Antibody substitutions against a Caridea Pop8-like protein

A phenylalanine on a helix is the only aromatic residue in this binding site. It lies near a proline-containing loop and a scattering of charged side chains on the target, the Ribonucleases P/MRP subunit Pop8-like domain-containing protein from Caridea shrimp. The sequence shown may be a single domain of that protein.

Target: MKELECRNWYMRVVMEYDQKILPCSMTASLVKFFMKSAITTLFGEISSAFPLDILKFDEESKEVIIRVPKDNYAKVRAALTLCSATMLEGAIIPIIYTVEQASSCLISLDGPQKQLA

Starting antibody Fv: VH: EVQLQESGPSLVKPSQTLSLTCSVTGDSENKDSWSWIRKFPGNKLEYMGYILSAGPIDYHPSLKSRISITRDTSKNQHYLQLSSVTTEDTATYYCANIRLEYWGEGTLVTVSA VL: DIVLTQSPATLSVTPGDSVSLSCRASQSVDENLHWYQQKSHESPRLLIKYADELESGIPSRFSGSGSGTDFTLSINSVETEDFGMYFCQQRYSSPETFGGGTKLEIK

Predicted complex (target, then binder):
């Protein structure tokens, strides 16, 4: 009876970047590019060839909900945590990711992250 | 000294695909990142979308199901395709760089039976 | 979508007058608001980027101000070549949008 459908992990990520440096507005497509680039930088292109889905992007809060395969979660978290910049259109774009929550269940990402003692 | 020139048919029938080419000169060393804008009768401008040299593409949500922006770097050209056109797609179409600093001359496309 | 409302729709002036054109955004766009001029039978030309940064080659009689939701393009001592359409554009949020324009015409 127990379901075996924990194939994905969900992450709530807050981005920090200067919109004035960007050549265009931040979109879900561009967020995906930046996150994939961070993974590729740390692990190489072949190891980054897995789905990364942007489920929600709030431009005002810069909050993103992403979905990745369970087997790739550790890779994604490491790449986002270590990232400080990505190259775009010949310019270095400083960008910082803070992983606020991560869960095998999307519903668990409601509300602000609690501080851990 | 980047120069942009739009080309394509000036008359397209409803339900057909509008296809335009933007030819770029004087920019052989730049990334191939460009955007498309159109101006409707009545001076209303609409940003249609872009393609970045790095790969990301974005389209105006109202056009997303009908629009394609592509490029051929070897020819210094990029392309706009808009499918299933109606008379409401009659406009002057411009290509421009991403930051809209350089614009082509524009080409009027009329959609009429 | 962020709606940009430009006013007035038409502004009739005599050369030598000083004018201000308004652009109001439906939500904050910080400073990511840009101004374009389009004369008859020409393509748009970038005048002001990021609310107040004058584009290279644009006469100093043009200036911009504002932040957030309220923006102004000012033209000191309008010249005959300044008549035409003026558009604001936000590049803060996708889809990037333009205002409806202000027509600057000779009185």
């Amino acid at each position: 009876m127990k379901e075996l459908e924990c194939r994905n992990w969900y992450m709530r990520v807050v981005m920090e970047y200067d919109q004035k440096i960007l050549p265009c507005s931040m979109t879900a497509s561009l967020v995906k590019f930046f996150m994939k680039s961070a993974i590729t930088t740390l692990f190489g292109e072949i190891s980054s060839a897995f789905p990364l889905d942007i489920l929600k992007f709030d431009e005002e809060s810069k909050e993103v909900i992403i979905r990745v395969p369970k087997d790739n979660y550790a890779k994604v978290r490491a790449a986002l945590t270590l990232c400080s910049a990505t190259m775009l259109e010949g310019a270095i774009i400083p960008i910082i990711y803070t992983v606020e929550q991560a869960s095998s269940c999307l519903i668990s990402l409601d509300g602000p992250q609690k501080q851990l003692a | 000294e980047v120069q942009l020139q739009e080309s394509g048919p000036s008359l397209v029938k409803p339900s057909q695909t509008l296809s335009l080419t933007c030819s770029v000169t004087g920019d052989s060393e730049n990334k191939d990142s460009w955007s498309w804008i159109r101006k409707f009768p009545g001076n209303k401008l609409e940003y249609m979308g872009y393609i970045l040299s790095a790969g990301p593409i974005d389209y105006h949500p109202s056009l997303k199901s009908r629009i394609s922006i592509t490029r051929d770097t070897s020819k210094n050209q990029h392309y706009l395709q808009l499918s299933s056109v109606t008379t409401e797609d009659t406009a002057t179409y411009y290509c421009a760089n991403i930051r809209l600093e350089y614009w082509g001359e524009g080409t009027l496309v009329t959609v009429s039976a | 979508d962020i709606v940009l409302t430009q006013s007035p729709a038409t502004l009739s002036v005599t050369p030598g007058d000083s004018v201000s054109l308004s652009c109001r955004a439906s939500q904050s766009v910080d400073e990511n608001l840009h101004w374009y001029q389009q004369k008859s039978h020409e393509s748009p030309r970038l005048l002001i980027k990021y609310a107040d940064e004058l584009e290279s080659g644009i006469p100093s009689r043009f200036s911009g101000s504002g932040s957030g939701t309220d923006f102004t393009l000012s033209i000191n001592s309008v010249e005959t070549e300044d008549f035409g359409m003026y558009f604001c554009q936000q590049r803060y949020s996708s889809p990037e949008t333009f205002g409806g324009g202000t027509k600057l015409e000779i009185k």

All structures and outcomes here were computed, and no affinity was measured. Numbering is sequential along each chain. Antibody residues carry the prefix VH or VL, and residues without a prefix belong to the target.

In the starting model, VH CDR-H2 lay against F33, while VH S33 and VH S53 hydrogen-bonded to E89. CDR-H3 covered P23, CDR-L2 engaged K20, and CDR-L3 reached Q19, P23, S25 and E59. Each step was built on the current lead and compared with it, beginning with this design.

Step 1. VH P56->A left predicted affinity about the same. The proline ring in CDR-H2 had rested against F33, whereas the smaller alanine only grazed S29 and F33. Elsewhere, VH Y50 gained a hydrogen bond to T27 and VL R91 met C24, which may have offset the thinner packing. The starting design remained the lead.

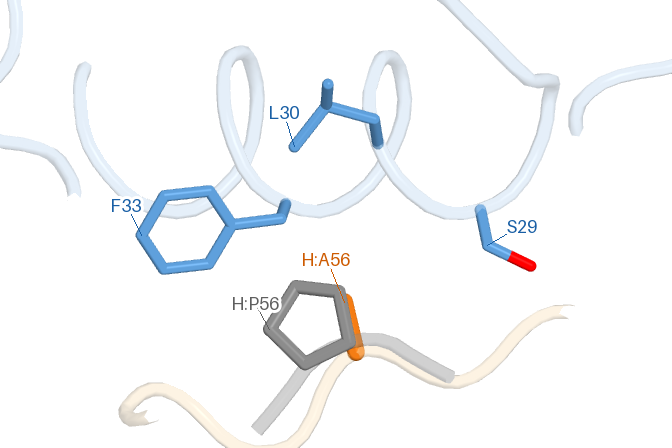
VH P56->A is shown beside S29, L30 and F33, with the old side chain gray, the new one orange and target residues blue. Only one of the repeated predictions is pictured each time, with dashes for its possible hydrogen bonds; only those that persist from model to model count as bonds in the text.

Step 2. With VH S33->M/D58->Y, the modelled interface deteriorated sharply. The CDR-H1 serine had hydrogen-bonded to E89; methionine lay against P23 and E89 but had no hydroxyl to offer the carboxylate. VH L52 also lost contact with E89. In CDR-H2, tyrosine sat against T27 much as aspartate had. Crowding an acid with a nonpolar side chain is a plausible cause, although this step could not separate the substitutions. Both were discarded.

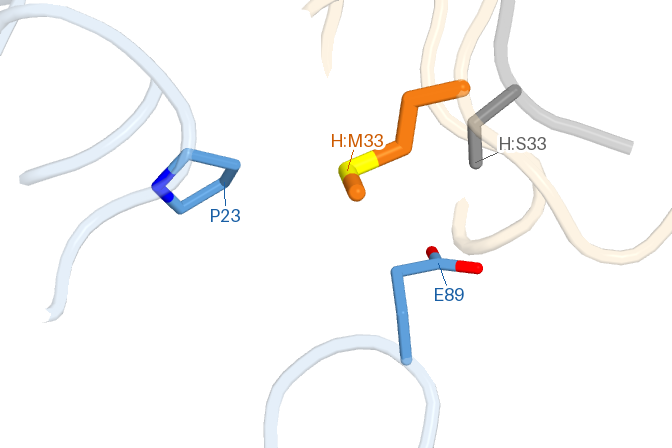
VH S33->M is shown with target P23 and E89.

Step 3. VL R91->Q/Y92->K made no clear difference to predicted binding. Glutamine preserved the arginine's hydrogen bond to the P23 backbone, touched C24 and bonded to Q19 through its own backbone. Lysine gave up the tyrosine's contacts with Q19 and only brushed S25, E59 and E60. Gains and losses within CDR-L3 seem to have balanced, and the pair was not kept.

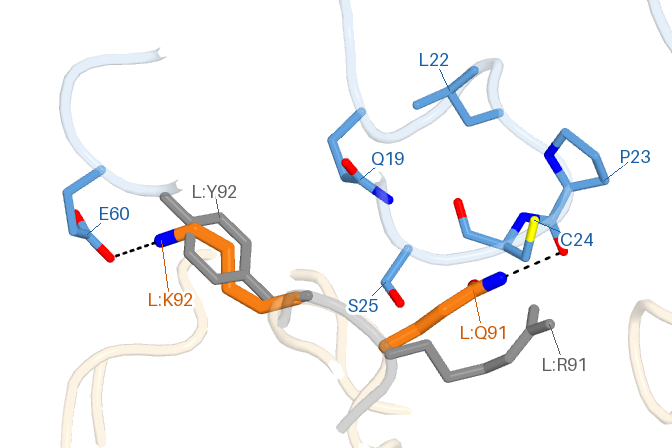
VL R91->Q/Y92->K is shown among target Q19, L22, P23, C24, S25 and E60.

Step 4. Predicted affinity held steady after VL S94->E. The backbone of this CDR-L3 serine had hydrogen-bonded to E59, while glutamate made only glancing contact with T27 and E59. Bringing two acids together might be expected to hurt, but loose contact may have limited the repulsion, and new bonds joined VH Y50 to T27 and VL N32 to Q19. The lead was unchanged.

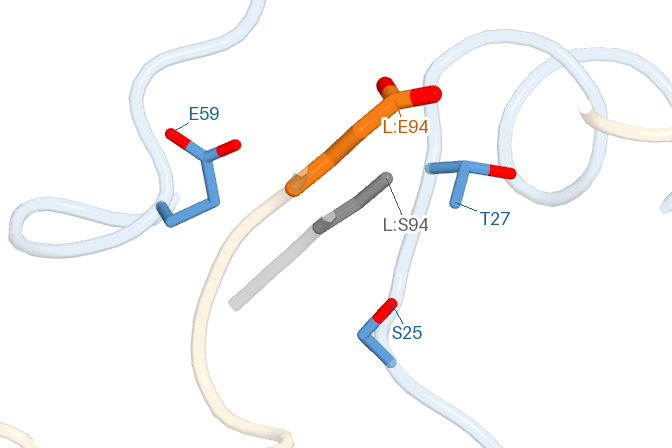
VL S94->E is shown near target S25, T27 and E59.

Step 5. VH L52->I gave a comparable predicted binder. The branched isomer shifted this CDR-H2 contact from E89 to L88, a natural hydrophobic partner. However, VH S53 lost its hydrogen bonding to E89, and the VL Y92 backbone released Q19, though VL N32 bonded there instead. The rearrangement brought no net benefit and was not adopted.

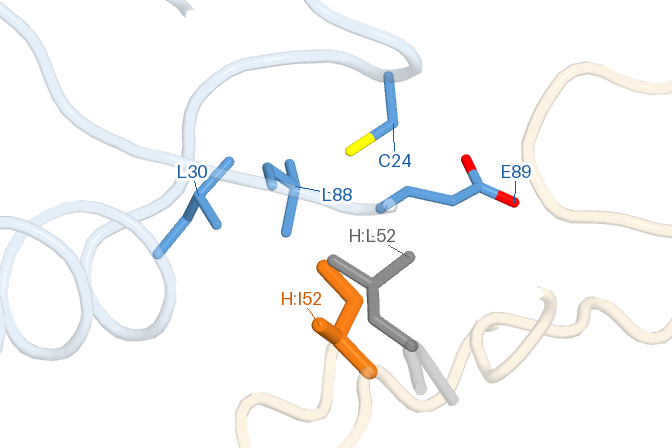
VH L52->I is shown with target C24, L30, L88 and E89.

Step 6. VH R99->Y had little effect on the modelled interface. The CDR-H3 arginine had both covered P23 and hydrogen-bonded to the I21 backbone. Tyrosine kept only the P23 contact. Aromatic rings sit well against proline, which may have made up for the missing bond. Arginine was retained.

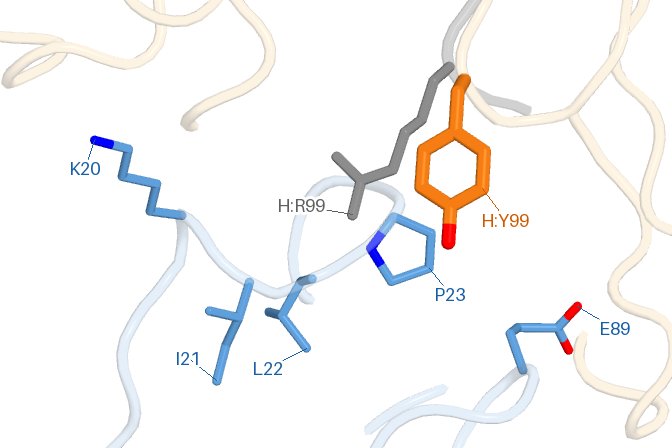
VH R99->Y is shown alongside target K20, I21, L22, P23 and E89.

Step 7. With VL N32->T/Y92->K, predicted affinity rose. Threonine in CDR-L1 skimmed Q19, as asparagine had. Lysine in CDR-L3 exchanged the tyrosine's Q19 contacts for a salt bridge with E60, and VH Y50 bonded to T27. Charge pairing is an appealing explanation, but the same lysine had produced neither a salt bridge nor a gain in step 3. Its value may depend on its neighbours, and neither substitution was tested alone. This design became the current lead.

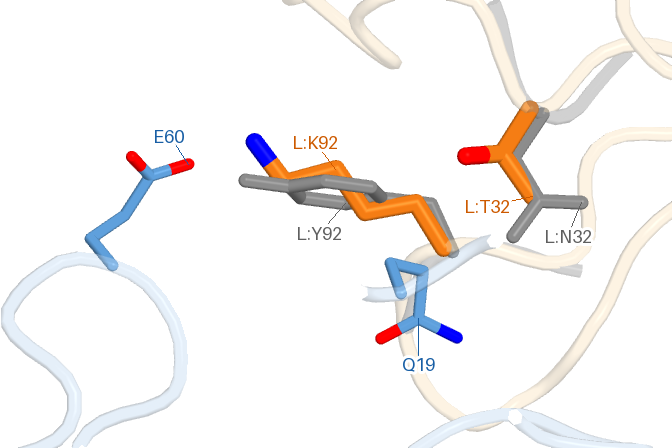
VL N32->T/Y92->K is shown with target Q19 and E60.

Step 8. VH N30->Y/VL Y50->W was predicted neither to boost nor to diminish binding. The CDR-H1 asparagine had scarcely reached E89, and tyrosine made no lasting contact. In CDR-L2, tryptophan spread across Q19 and K20 but lost the tyrosine's hydrogen bond to the K20 backbone. The wider ring may have traded polar contact for packing at about equal value. Neither substitution was carried forward.

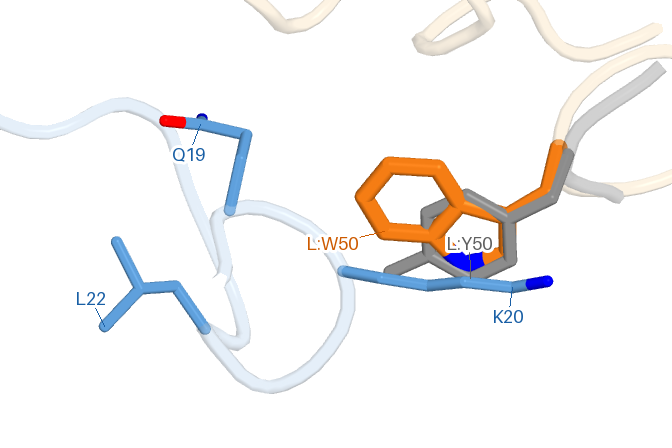
VL Y50->W is shown against target Q19, K20 and L22.

Step 9. After VH I98->V/VL R91->K, predicted affinity was essentially unchanged. Isoleucine in CDR-H3 had nestled against P23 and C24, which the shorter valine only just reached. Lysine kept the arginine's backbone bond to Q19 but not its bond to the P23 backbone. The contacts do not explain why these losses cost so little. The step 7 design stayed in the lead.

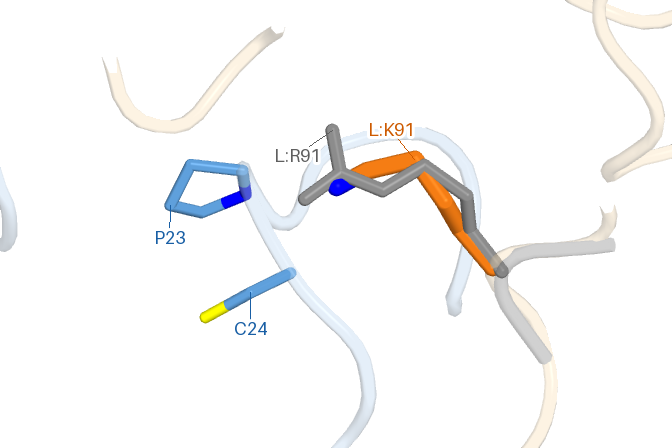
VL R91->K is shown next to target P23 and C24.

Step 10. VL K92->N/E96->L produced a much poorer predicted binder. Asparagine lost the salt bridge with E60. The CDR-L3 glutamate had hydrogen-bonded to both the backbone and side chain of S25, whereas leucine made no persistent contact. K20 also switched its salt bridge from VL E53 to VL E31. Losing the polar grip on S25 probably mattered, since leucine's side chain cannot accept hydrogen bonds, but its share of the damage was not isolated. The pair was rejected.

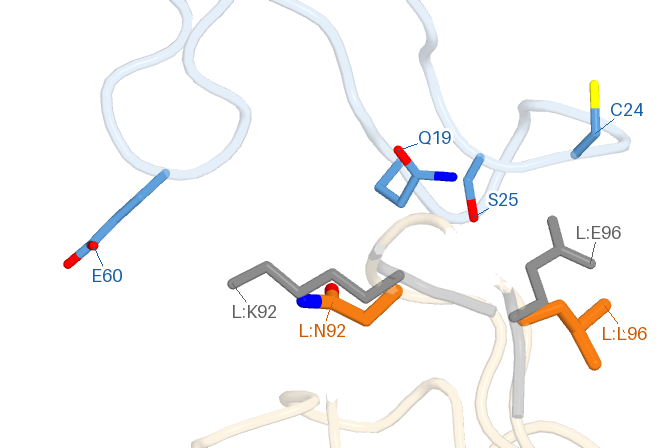
VL K92->N/E96->L is shown with target Q19, C24, S25 and E60.

Step 11. Predicted affinity fell with VH N30->F/I98->G. Phenylalanine, like tyrosine in step 8, found no stable partner. Glycine removed the side chain that had covered P23 and C24, leaving only a faint contact with P23. New bonds from VH S33 to E89 and VH R99 to K20 did not compensate. Because valine had been tolerated at VH 98, complete loss of the side chain is the likelier cause, perhaps through a gap or a looser loop. The lead stood.

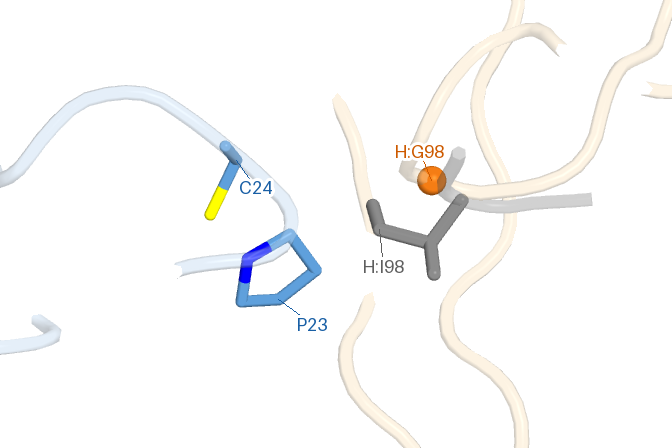
VH I98->G is shown beside target P23 and C24.

Step 12. VL S28->T did not appreciably alter predicted binding. This CDR-L1 serine had no consistent contact with the target, and threonine merely grazed E60. An extra methyl group at the rim probably buried too little surface to matter, and it was not kept.

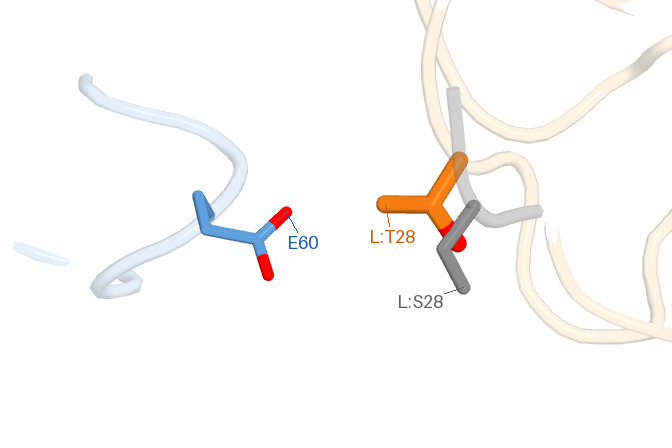
VL S28->T is shown near target E60.

Step 13. The modelled interface fared about equally well with VH S53->Y. Serine had bonded to E89 through both its backbone and its hydroxyl, and tyrosine preserved only the backbone bond. Together with step 5, this suggested that the hydroxyl's contribution was dispensable. The lead kept its serine.

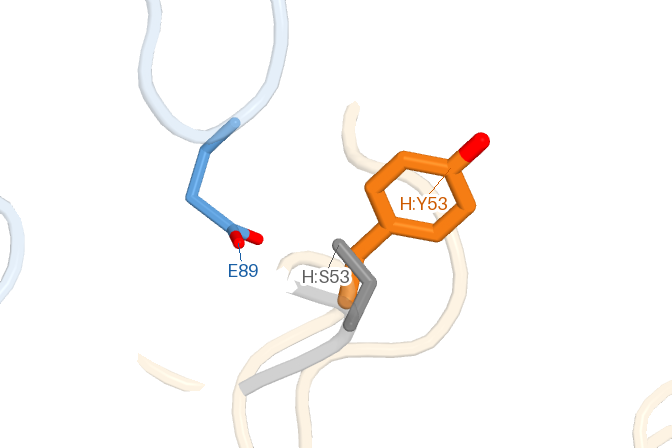
VH S53->Y is shown with target E89.

Step 14. VH A54->P was predicted to boost binding. Both residues lay against F33, but the surrounding contacts changed: VH P56 settled against S29, VH K31 met E89, and VH D58 replaced VH Y50 as the hydrogen-bond partner of T27. VH L52 and the VH S53 backbone let go of E89. Proline restricts the backbone and presents a nonpolar ring, so it may have held CDR-H2 in a shape better suited to the helix. This design became the current lead.

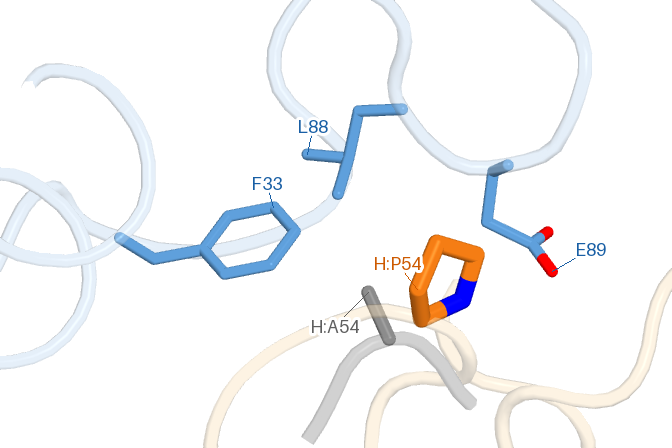
VH A54->P is shown with target F33, L88 and E89.

Step 15. VL R91->K, this time alone, left predicted affinity level. Lysine maintained the hydrogen bond to the P23 backbone and added a bond from its own backbone to Q19. Elsewhere, VH L52 met L88 and VL S94 bonded to S25, while VH D58 lost its bond to T27. Another long hydrogen-bond donor apparently served as well as arginine, and the lead did not change.

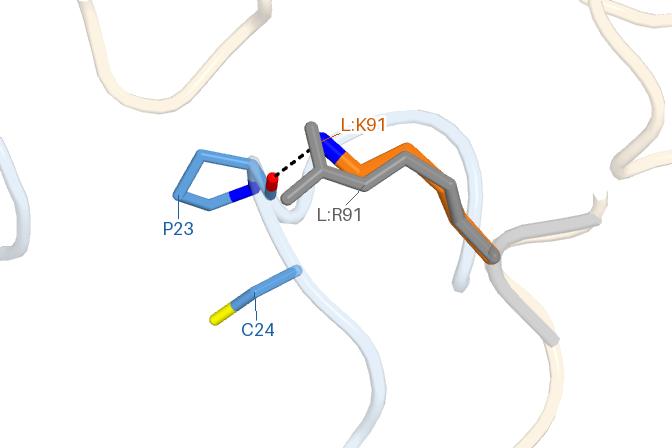
VL R91->K is shown beside target P23 and C24.

Step 16. With VH P54->A/VL R91->K, predicted affinity decreased. Alanine still touched F33, and hydrogen bonds to E89 formed from its backbone and from VH S53. However, VH P56 left S29, VH D58 released T27, VL Y50 lost its bond to L22, and lysine only skimmed the P23 loop. Since the lysine alone had been neutral in step 15, removing the proline was the probable cause. Extra bonds to E89 did not make up for it, and the lead kept VH P54.

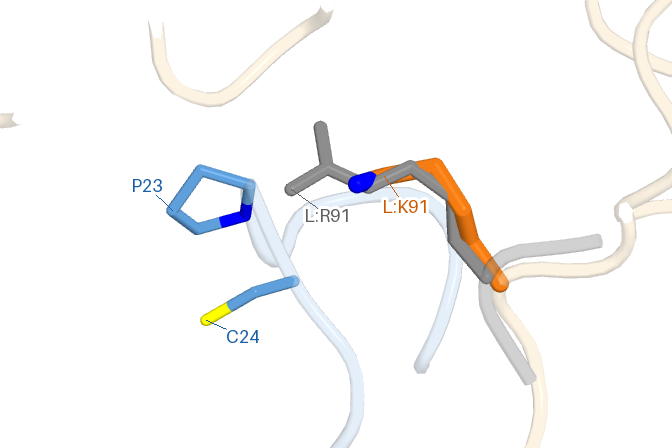
VL R91->K is shown with target P23 and C24.

Step 17. VH D58->Y/I98->T yielded a predicted binder on a par with the lead. Tyrosine lost the aspartate's bond to T27 and made no steady replacement. Threonine kept the isoleucine's contact with P23 but not with E89, while VH L52 gained contacts with C24 and L88. Tolerance of this tyrosine points to VH S33->M as the likelier problem in step 2, although the backgrounds differed. The pair was not adopted.

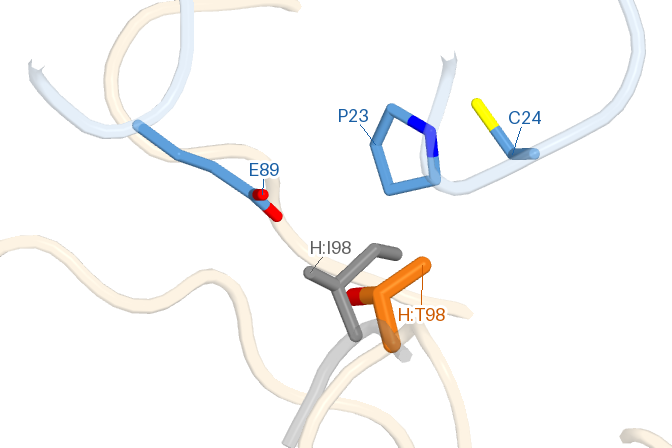
VH I98->T is shown with target P23, C24 and E89.

The best design overall was the step 14 lead, carrying VH A54->P and VL N32->T/Y92->K. It was a better predicted binder than the start, with a confidently modelled interface.

Final design: VH: EVQLQESGPSLVKPSQTLSLTCSVTGDSENKDSWSWIRKFPGNKLEYMGYILSPGPIDYHPSLKSRISITRDTSKNQHYLQLSSVTTEDTATYYCANIRLEYWGEGTLVTVSA VL: DIVLTQSPATLSVTPGDSVSLSCRASQSVDETLHWYQQKSHESPRLLIKYADELESGIPSRFSGSGSGTDFTLSINSVETEDFGMYFCQQRKSSPETFGGGTKLEIK

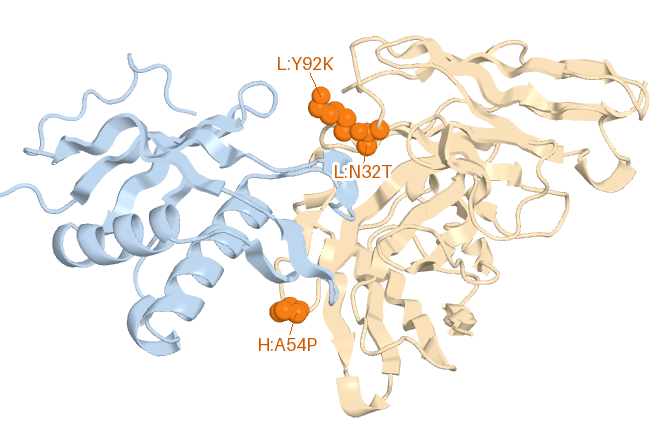
The whole final complex is shown with the target pale blue, the antibody pale orange and side chains that differ from the start as orange spheres.

Against this target, the predictions favor a compact nonpolar CDR-H2 surface along S29, L30 and F33. Proline at VH 54 had the clearest support, whereas alanine could stand in for proline at VH 56. They also favor retaining a small hydrogen-bond donor at VH 33 for E89 and an acid at VL 96 for S25, although both inferences came from paired substitutions.

Around P23, VH 98 appeared to need a side chain, with isoleucine, valine and threonine all accepted. Arginine or tyrosine served at VH 99, and arginine, lysine or glutamine at VL 91. K20 was held by an aromatic ring at VL 50 and by the acid VL E53, which was never varied. VL T32 and VL K92 are favored as a pair, but the E60 salt bridge was not among the final model's contacts and remains an uncertain explanation.

The predictions argue against methionine at VH 33, leucine at VL 96 and glycine at VH 98, each seen only alongside another substitution. Larger side chains at the rim, such as VH 30 or VL 28, offered no evident gain, and additional hydrogen bonds did not by themselves raise predicted affinity.